The target is a thioredoxin-like fold domain-containing protein from Phaeodactylibacter.

Target sequence: MTNTEIRLFGLGCNLSRNLHANMQRAAKELGLEVSIEEVSDIQEMMDLGITAIPALQIGEQVVASGRVLEVEEIKSLLRI

Starting minibinder sequence: SEEEYRRQARDWLRLLRAYFAAIRELIEEGSSAEELRRQLNNARAFVESFRRKFPDYVDDPEFIEIERELLELARRVEEAIRELAAAQ

Predicted complex (target, then binder):
Amino acid sequence: MTNTEIRLFGLGCNLSRNLHANMQRAAKELGLEVSIEEVSDIQEMMDLGITAIPALQIGEQVVASGRVLEVEEIKSLLRI
Amino acid sequence: SEEEYRRQARDWLRLLRAYFAAIRELIEEGSSAEELRRQLNNARAFVESFRRKFPDYVDDPEFIEIERELLELARRVEEAIRELAAAQ
């Protein structure tokens, strides 16, 4: 499955930055160019059913909420 | 729907608490005064939106506690901003 949009939900604190770095590292290791949009708007979080931050959305799917995914976990989510 | 409406109210409250916790982390990390003010204003706006969207919950004990937590958070943000200015 090819994922074309990545959104990271949080306020830019340490956990959010760690998730962002892991996401960038995973994309780099797979040779993917990604654009990560950081979202801090609660209404957008509620629209997606997100109730814990940081959270990660790949494509249409929220793949993590309330935790920082490891690089290898993210690589698995980015593969077909 | 009626059950979904109540679930949404509880989810809003849970997310508001997570949002407050994230602001507290920004304080501890020494975030800029501009960022702290922006996020506090967002939190205030979201609490006001809750009152508007879920009027039956304005007397709910959990929401009353959220309102108290927001006042405390606001005091901590203002204190943090003053400390940043003094360190300059």

Every structure and binding effect described here was predicted by computation, not measured.

## Mutant 1: D11->S/K53->S

In the binder, D11 on helix 1 lay against target M46 and T51, while K53 on helix 2 grazed target Q43. Carrying D11->S/K53->S, the binder was predicted to attach less firmly. No reliable complex emerged, so the loss could not be traced to either serine, and the starting sequence remained the working design.

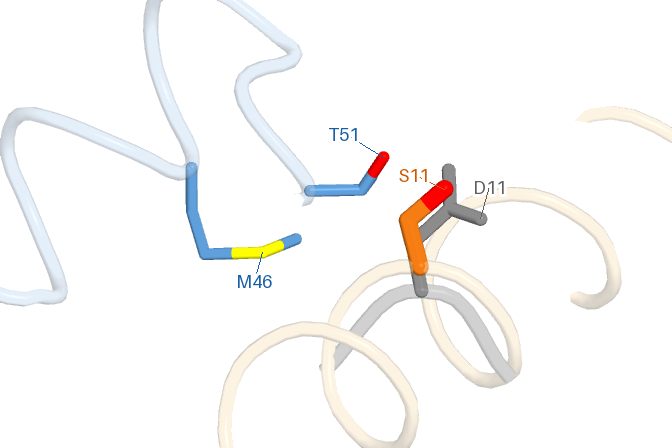
D11->S near target M46 and T51, with the old side chain gray, the new one orange and target residues blue. Throughout, dashed lines are the polar contacts of just the one model drawn; the text follows the consensus of the predictions, so the two can differ.

## Mutant 2: A18->S

Binder A18, on helix 1, only brushed target T51 and I53. Predicted binding for A18->S showed a gain over the working design. The serine sat against target A52 and hydrogen-bonded to the I53 backbone, suggesting that a small hydroxyl suited this loop's exposed main chain. Binder L15 gained a backbone hydrogen bond to target T51, although binder Y19 lost its bond to target S40. The mutation was kept.

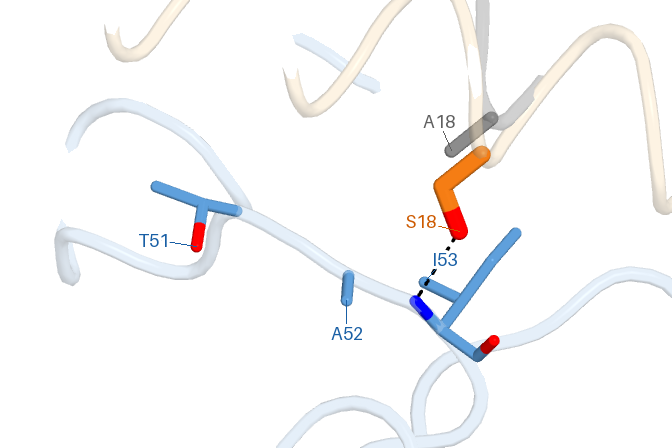
A18->S beside target T51, A52 and I53.

## Mutant 3: L15->R

Binder L15, on helix 1, nestled among target M45, M46 and T51. With L15->R, predicted affinity fell sharply. The complex could not be modelled reliably, probably because a long, charged side chain was a poor fit for this methionine-lined patch.

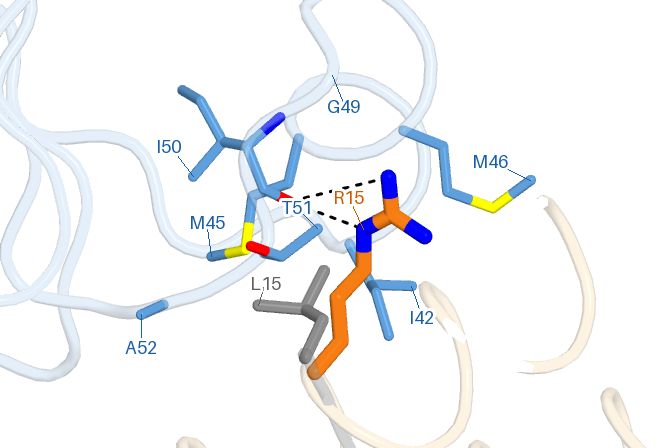
L15->R among target I42, M45, M46 and T51.

## Mutant 4: Y19->A/A22->P

On helix 1, binder Y19 covered target L11 and I42, and binder A22 met target L11 and I53. Y19->A/A22->P was predicted to be a far weaker binder than the working design. It found no dependable placement. Removing the ring presumably cost hydrophobic contact, and proline may have distorted the helix, but the effects were not separated.

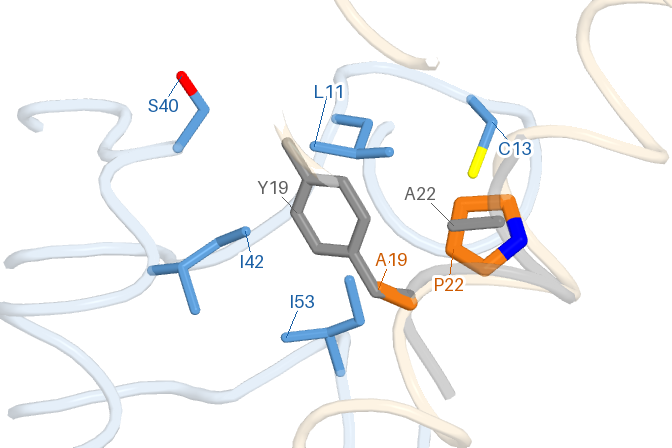
Y19->A/A22->P laid onto the earlier design's pose, near target L11, I42 and I53.

## Mutant 5: F46->L

Binder F46 reached from helix 2 to target I42 and M46. In terms of modelled binding, F46->L was a step backward. Leucine kept I42 but lost M46, so the ring's breadth seemed to matter beyond hydrophobicity alone.

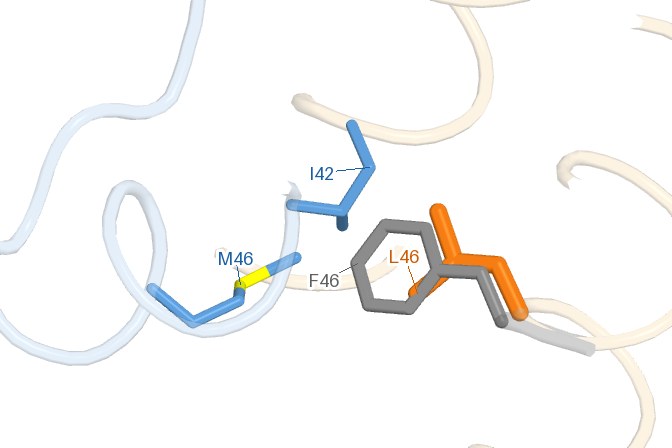
F46->L facing target I42 and M46.

## Mutant 6: E25->D

Binder E25, on helix 1, rested against target C13 and L15. Carrying E25->D, the binder was expected to attach about as firmly as before. The shorter aspartate held only C13, suggesting that the contact with target L15 contributed little. The working design stayed as it was.

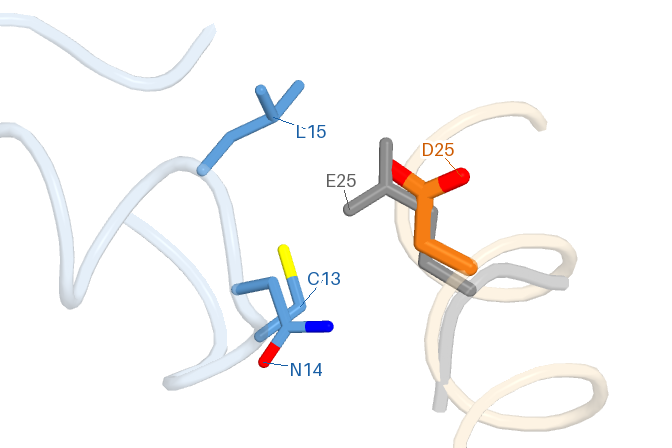
E25->D beside target C13, N14 and L15.

## Mutant 7: E25->H

The same glutamate, touching target C13 and L15, next became histidine. Computed binding for E25->H was roughly at parity with the working design. Histidine also kept only C13, while binder E29 gained a hydrogen bond to target N14. A negative charge seemed dispensable here in this background, but the mutation was not adopted.

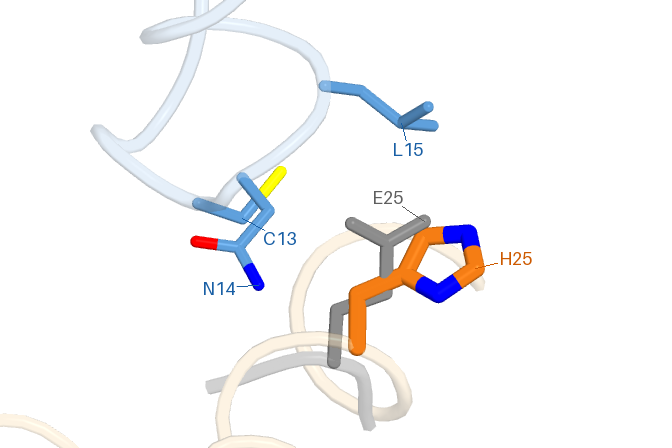
E25->H beside target C13, N14 and L15.

## Mutant 8: L15->T/E29->T

Binder L15 contacted target M45, M46 and T51. Further along helix 1, binder E29 touched target C13, hydrogen-bonded to the N14 backbone and formed a salt bridge with R17. With L15->T/E29->T, predicted affinity dropped steeply.

Binder T15 met target I42, M46 and the I50 backbone but lost M45 and T51, and binder T29 merely skimmed target N14. New hydrogen bonds from binder E25 to N14 apparently could not compensate. Either the lost leucine contacts or the lost salt bridge could have been responsible.

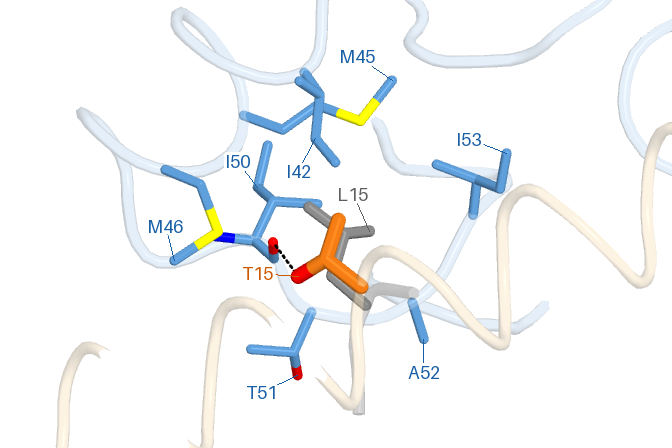
L15->T among target I42, M45, M46, I50 and T51.

## Mutant 9: I23->A

Binder I23, on helix 1, made only glancing contact with target L11. I23->A was modelled as a weaker binder than the working design. Alanine grazed L11 too, and binder E25 slipped off target L15, which hardly explained the loss. The isoleucine may have supported the binder's own fold.

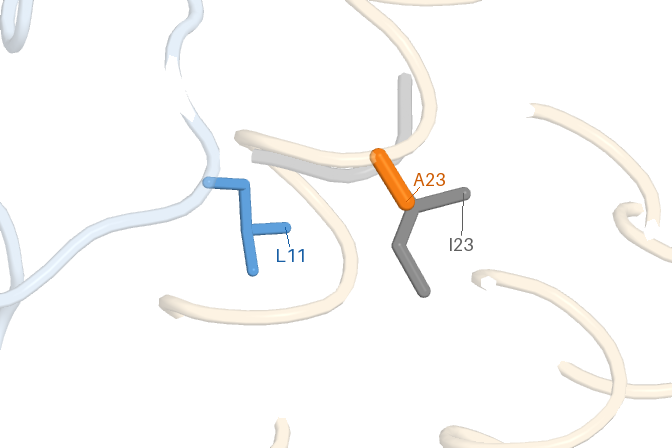
I23->A near target L11.

## Mutant 10: R14->K

Binder R14, on helix 1, lightly touched target T51. In terms of predicted binding, R14->K was neither a gain nor a loss. Lysine settled more fully against T51, but arginine's guanidinium seemed to have contributed little to begin with. The working design kept R14.

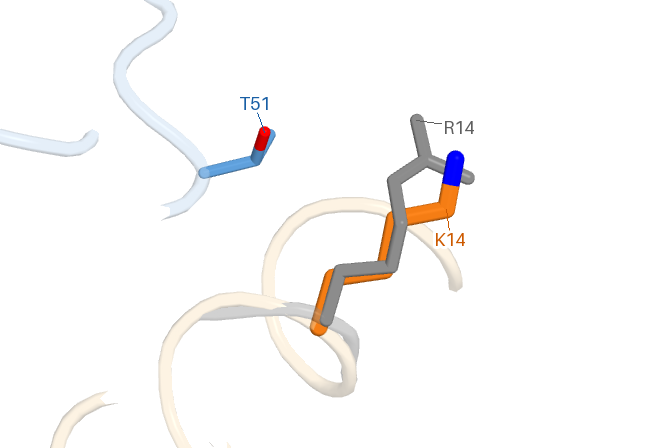
R14->K next to target T51.

## Mutant 11: D11->Y/I23->W

Binder D11 leaned on target T51, and binder I23 lay just within reach of target L11. Carrying D11->Y/I23->W, the binder was predicted to attach much less firmly. No convincing complex formed. Either large ring might have crowded the interface, or tryptophan might have disturbed the binder's helices.

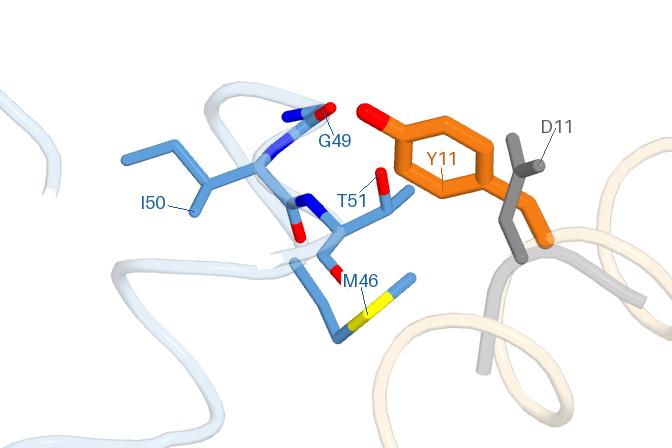
D11->Y laid onto the earlier design's pose, near target M46, I50 and T51.

## Mutant 12: A22->F

Binder A22 sat close against target L11 and I53. Predicted binding for A22->F showed a large loss relative to the working design. The binder no longer docked reliably, most likely because helix 1 approached the target's loop too closely to admit a phenyl ring.

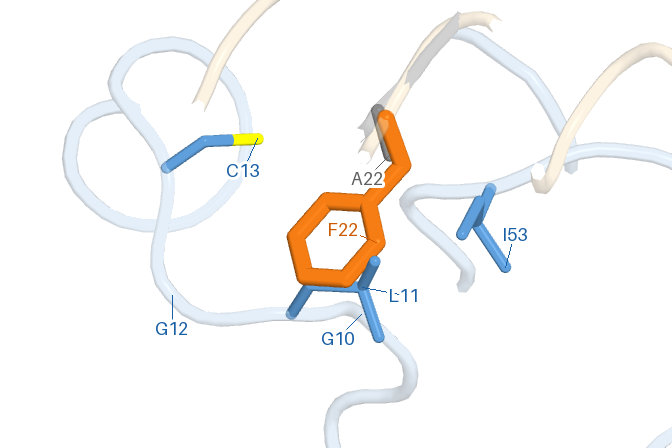
A22->F laid onto the earlier design's pose, near target L11, G12, C13 and I53.

## Mutant 13: A22->G/E25->K

Binder A22 touched target L11 and I53, and binder E25 touched target C13 and L15. With A22->G/E25->K, computed affinity decreased. Glycine scarcely reached L11 and lost I53, lysine kept only C13, and binder Q39 came off target L11. Losing the methyl group plausibly loosened the fit, though the charge reversal could also have contributed.

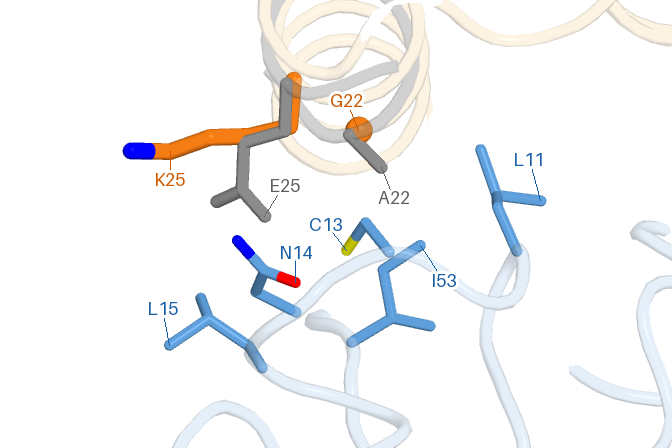
A22->G/E25->K beside target L11, C13, L15 and I53.

## Mutant 14: D11->A/R14->H

Binder D11 and R14 both bordered target T51, the arginine only loosely. D11->A/R14->H was predicted to be a weaker binder than the working design. Histidine lay against T51 and hydrogen-bonded to its backbone, while alanine only brushed target M46 and T51. Every mutant lacking D11 had fared worse in prediction, but each carried another mutation, so the aspartate's importance remained unproven.

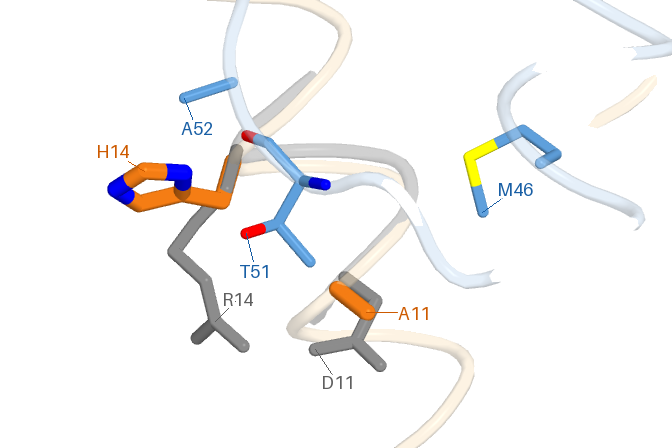
D11->A/R14->H near target M46, T51 and A52.

## Mutant 15: E29->Y

Binder E29 engaged target C13 and N14 and paired with the positive charge of R17. In terms of modelled binding, E29->Y was a setback. Tyrosine lay against R17 and hydrogen-bonded to it, but gave up C13 and N14. A neutral hydroxyl was probably a poor replacement for the carboxylate.

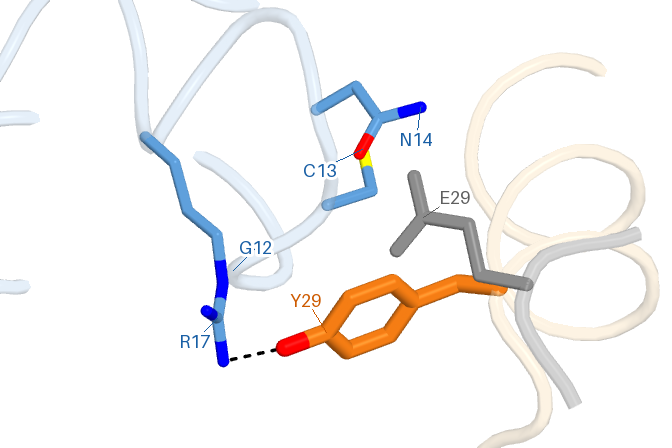
E29->Y near target C13, N14 and R17.

## Mutant 16: F20->R/S49->R

Neither binder F20, on helix 1, nor binder S49, on helix 2, had any lasting contact with the target. Carrying F20->R/S49->R, the binder was predicted to attach far more firmly, and this became the working design.

Binder R49 reached target Q43, lying against it and hydrogen-bonding to it, while binder R20 still made no persistent contact. Binder Y19 regained its bond to the target S40 backbone and met M45, and binder L15 recovered target I42. The long reach of R49 offered the most direct explanation, but an indirect contribution from R20 could not be excluded.

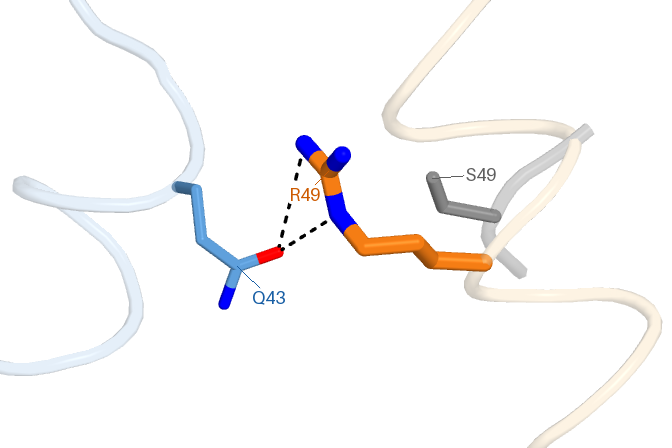
S49->R beside target Q43.

## Mutant 17: R14->S

In the new working design, binder R14 rested on target T51. Computed binding for R14->S came out about level. Serine traded that contact for a hydrogen bond to the T51 backbone, suggesting that this position needed neither length nor charge. The mutation was not carried forward.

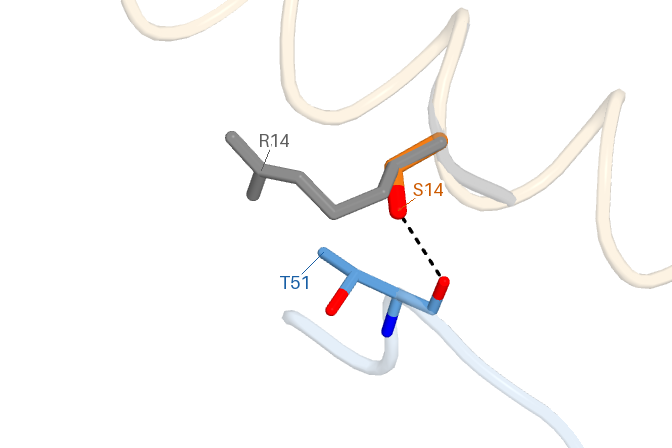
R14->S next to target T51.

## Mutant 18: E25->D

Binder E25, now touching only target C13, was again shortened to aspartate. This time, with E25->D, predicted affinity fell sharply. Aspartate kept C13 and binder E29 gained contact with target N14, but binder Y19 lost target S40 and M45, and binder F46 lost target Q43. These distant changes suggested a shift in the binder's seating, though the local contacts did not explain why a previously neutral mutation would cause one.

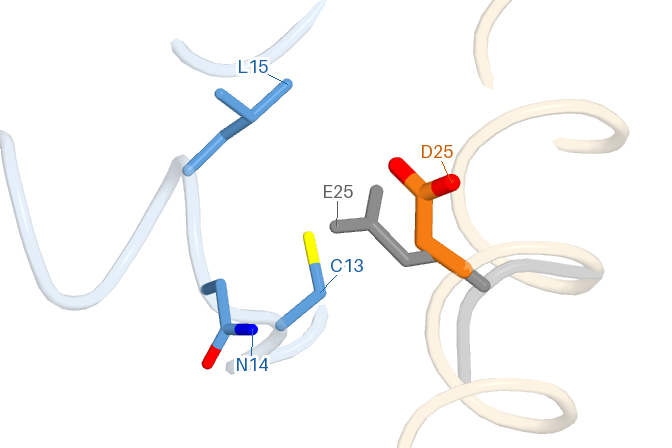
E25->D beside target C13, N14 and L15.

## Mutant 19: Q39->Y

Binder Q39, on helix 2, lay against target L11. Q39->Y was predicted to be a stronger binder than the working design, and was kept. Tyrosine spanned target L11 and S40, probably covering the leucine better than glutamine had. Binder N42 gained hydrogen bonds to target D41 and the I42 backbone. Binder E25 took up a bond to the target N14 backbone as binder E29 lost its own, along with its C13 contact.

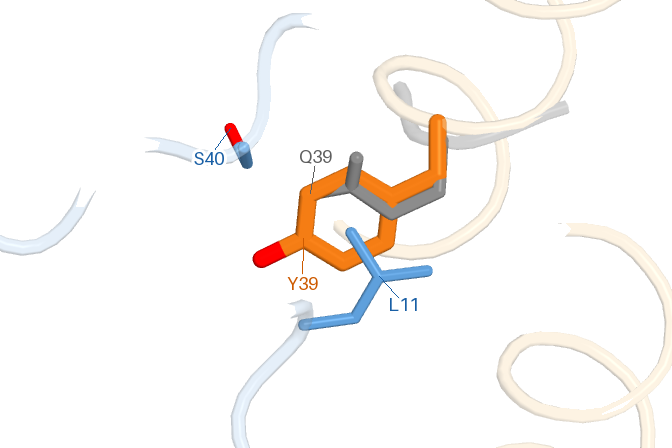
Q39->Y beside target L11 and S40.

## What the target wants

The best design carried A18->S/F20->R/Q39->Y/S49->R. It had a confidently modelled interface and was predicted to bind far better than the start.

Final sequence: SEEEYRRQARDWLRLLRSYRAAIRELIEEGSSAEELRRYLNNARAFVERFRRKFPDYVDDPEFIEIERELLELARRVEEAIRELAAAQ

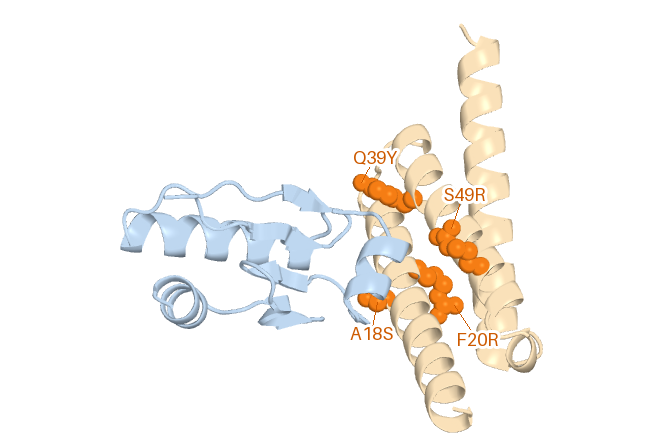
The whole final complex, target pale blue and binder pale orange, with side chains that differ from the start as orange spheres.

The predictions favored hydrophobic cover for two target patches. Around target I42, M45 and M46, that meant leucine at binder position 15 and aromatic rings at 19 and 46. Around target L11, it meant binder Y19, L26 and Y39, with a small alanine at 22 and isoleucine retained at 23. Binder L26 was never varied, and Y19 never alone.

The favored polar partners were binder S18 for the target I53 backbone, binder E29 for target R17, and binder R49, tested only alongside R20, for target Q43. Binder N42, also never varied, bonded to target D41. Position 14 of the binder tolerated lysine or serine, whereas glutamate was the safer choice at 25, since tolerance there depended on the background.

The predictions argued against a charge at binder position 15, bulk at 22, a smaller side chain at 23 or 46, and loss of the acid at 29. Less certainly, they also argued against proline or glycine at 22 and against replacing binder D11.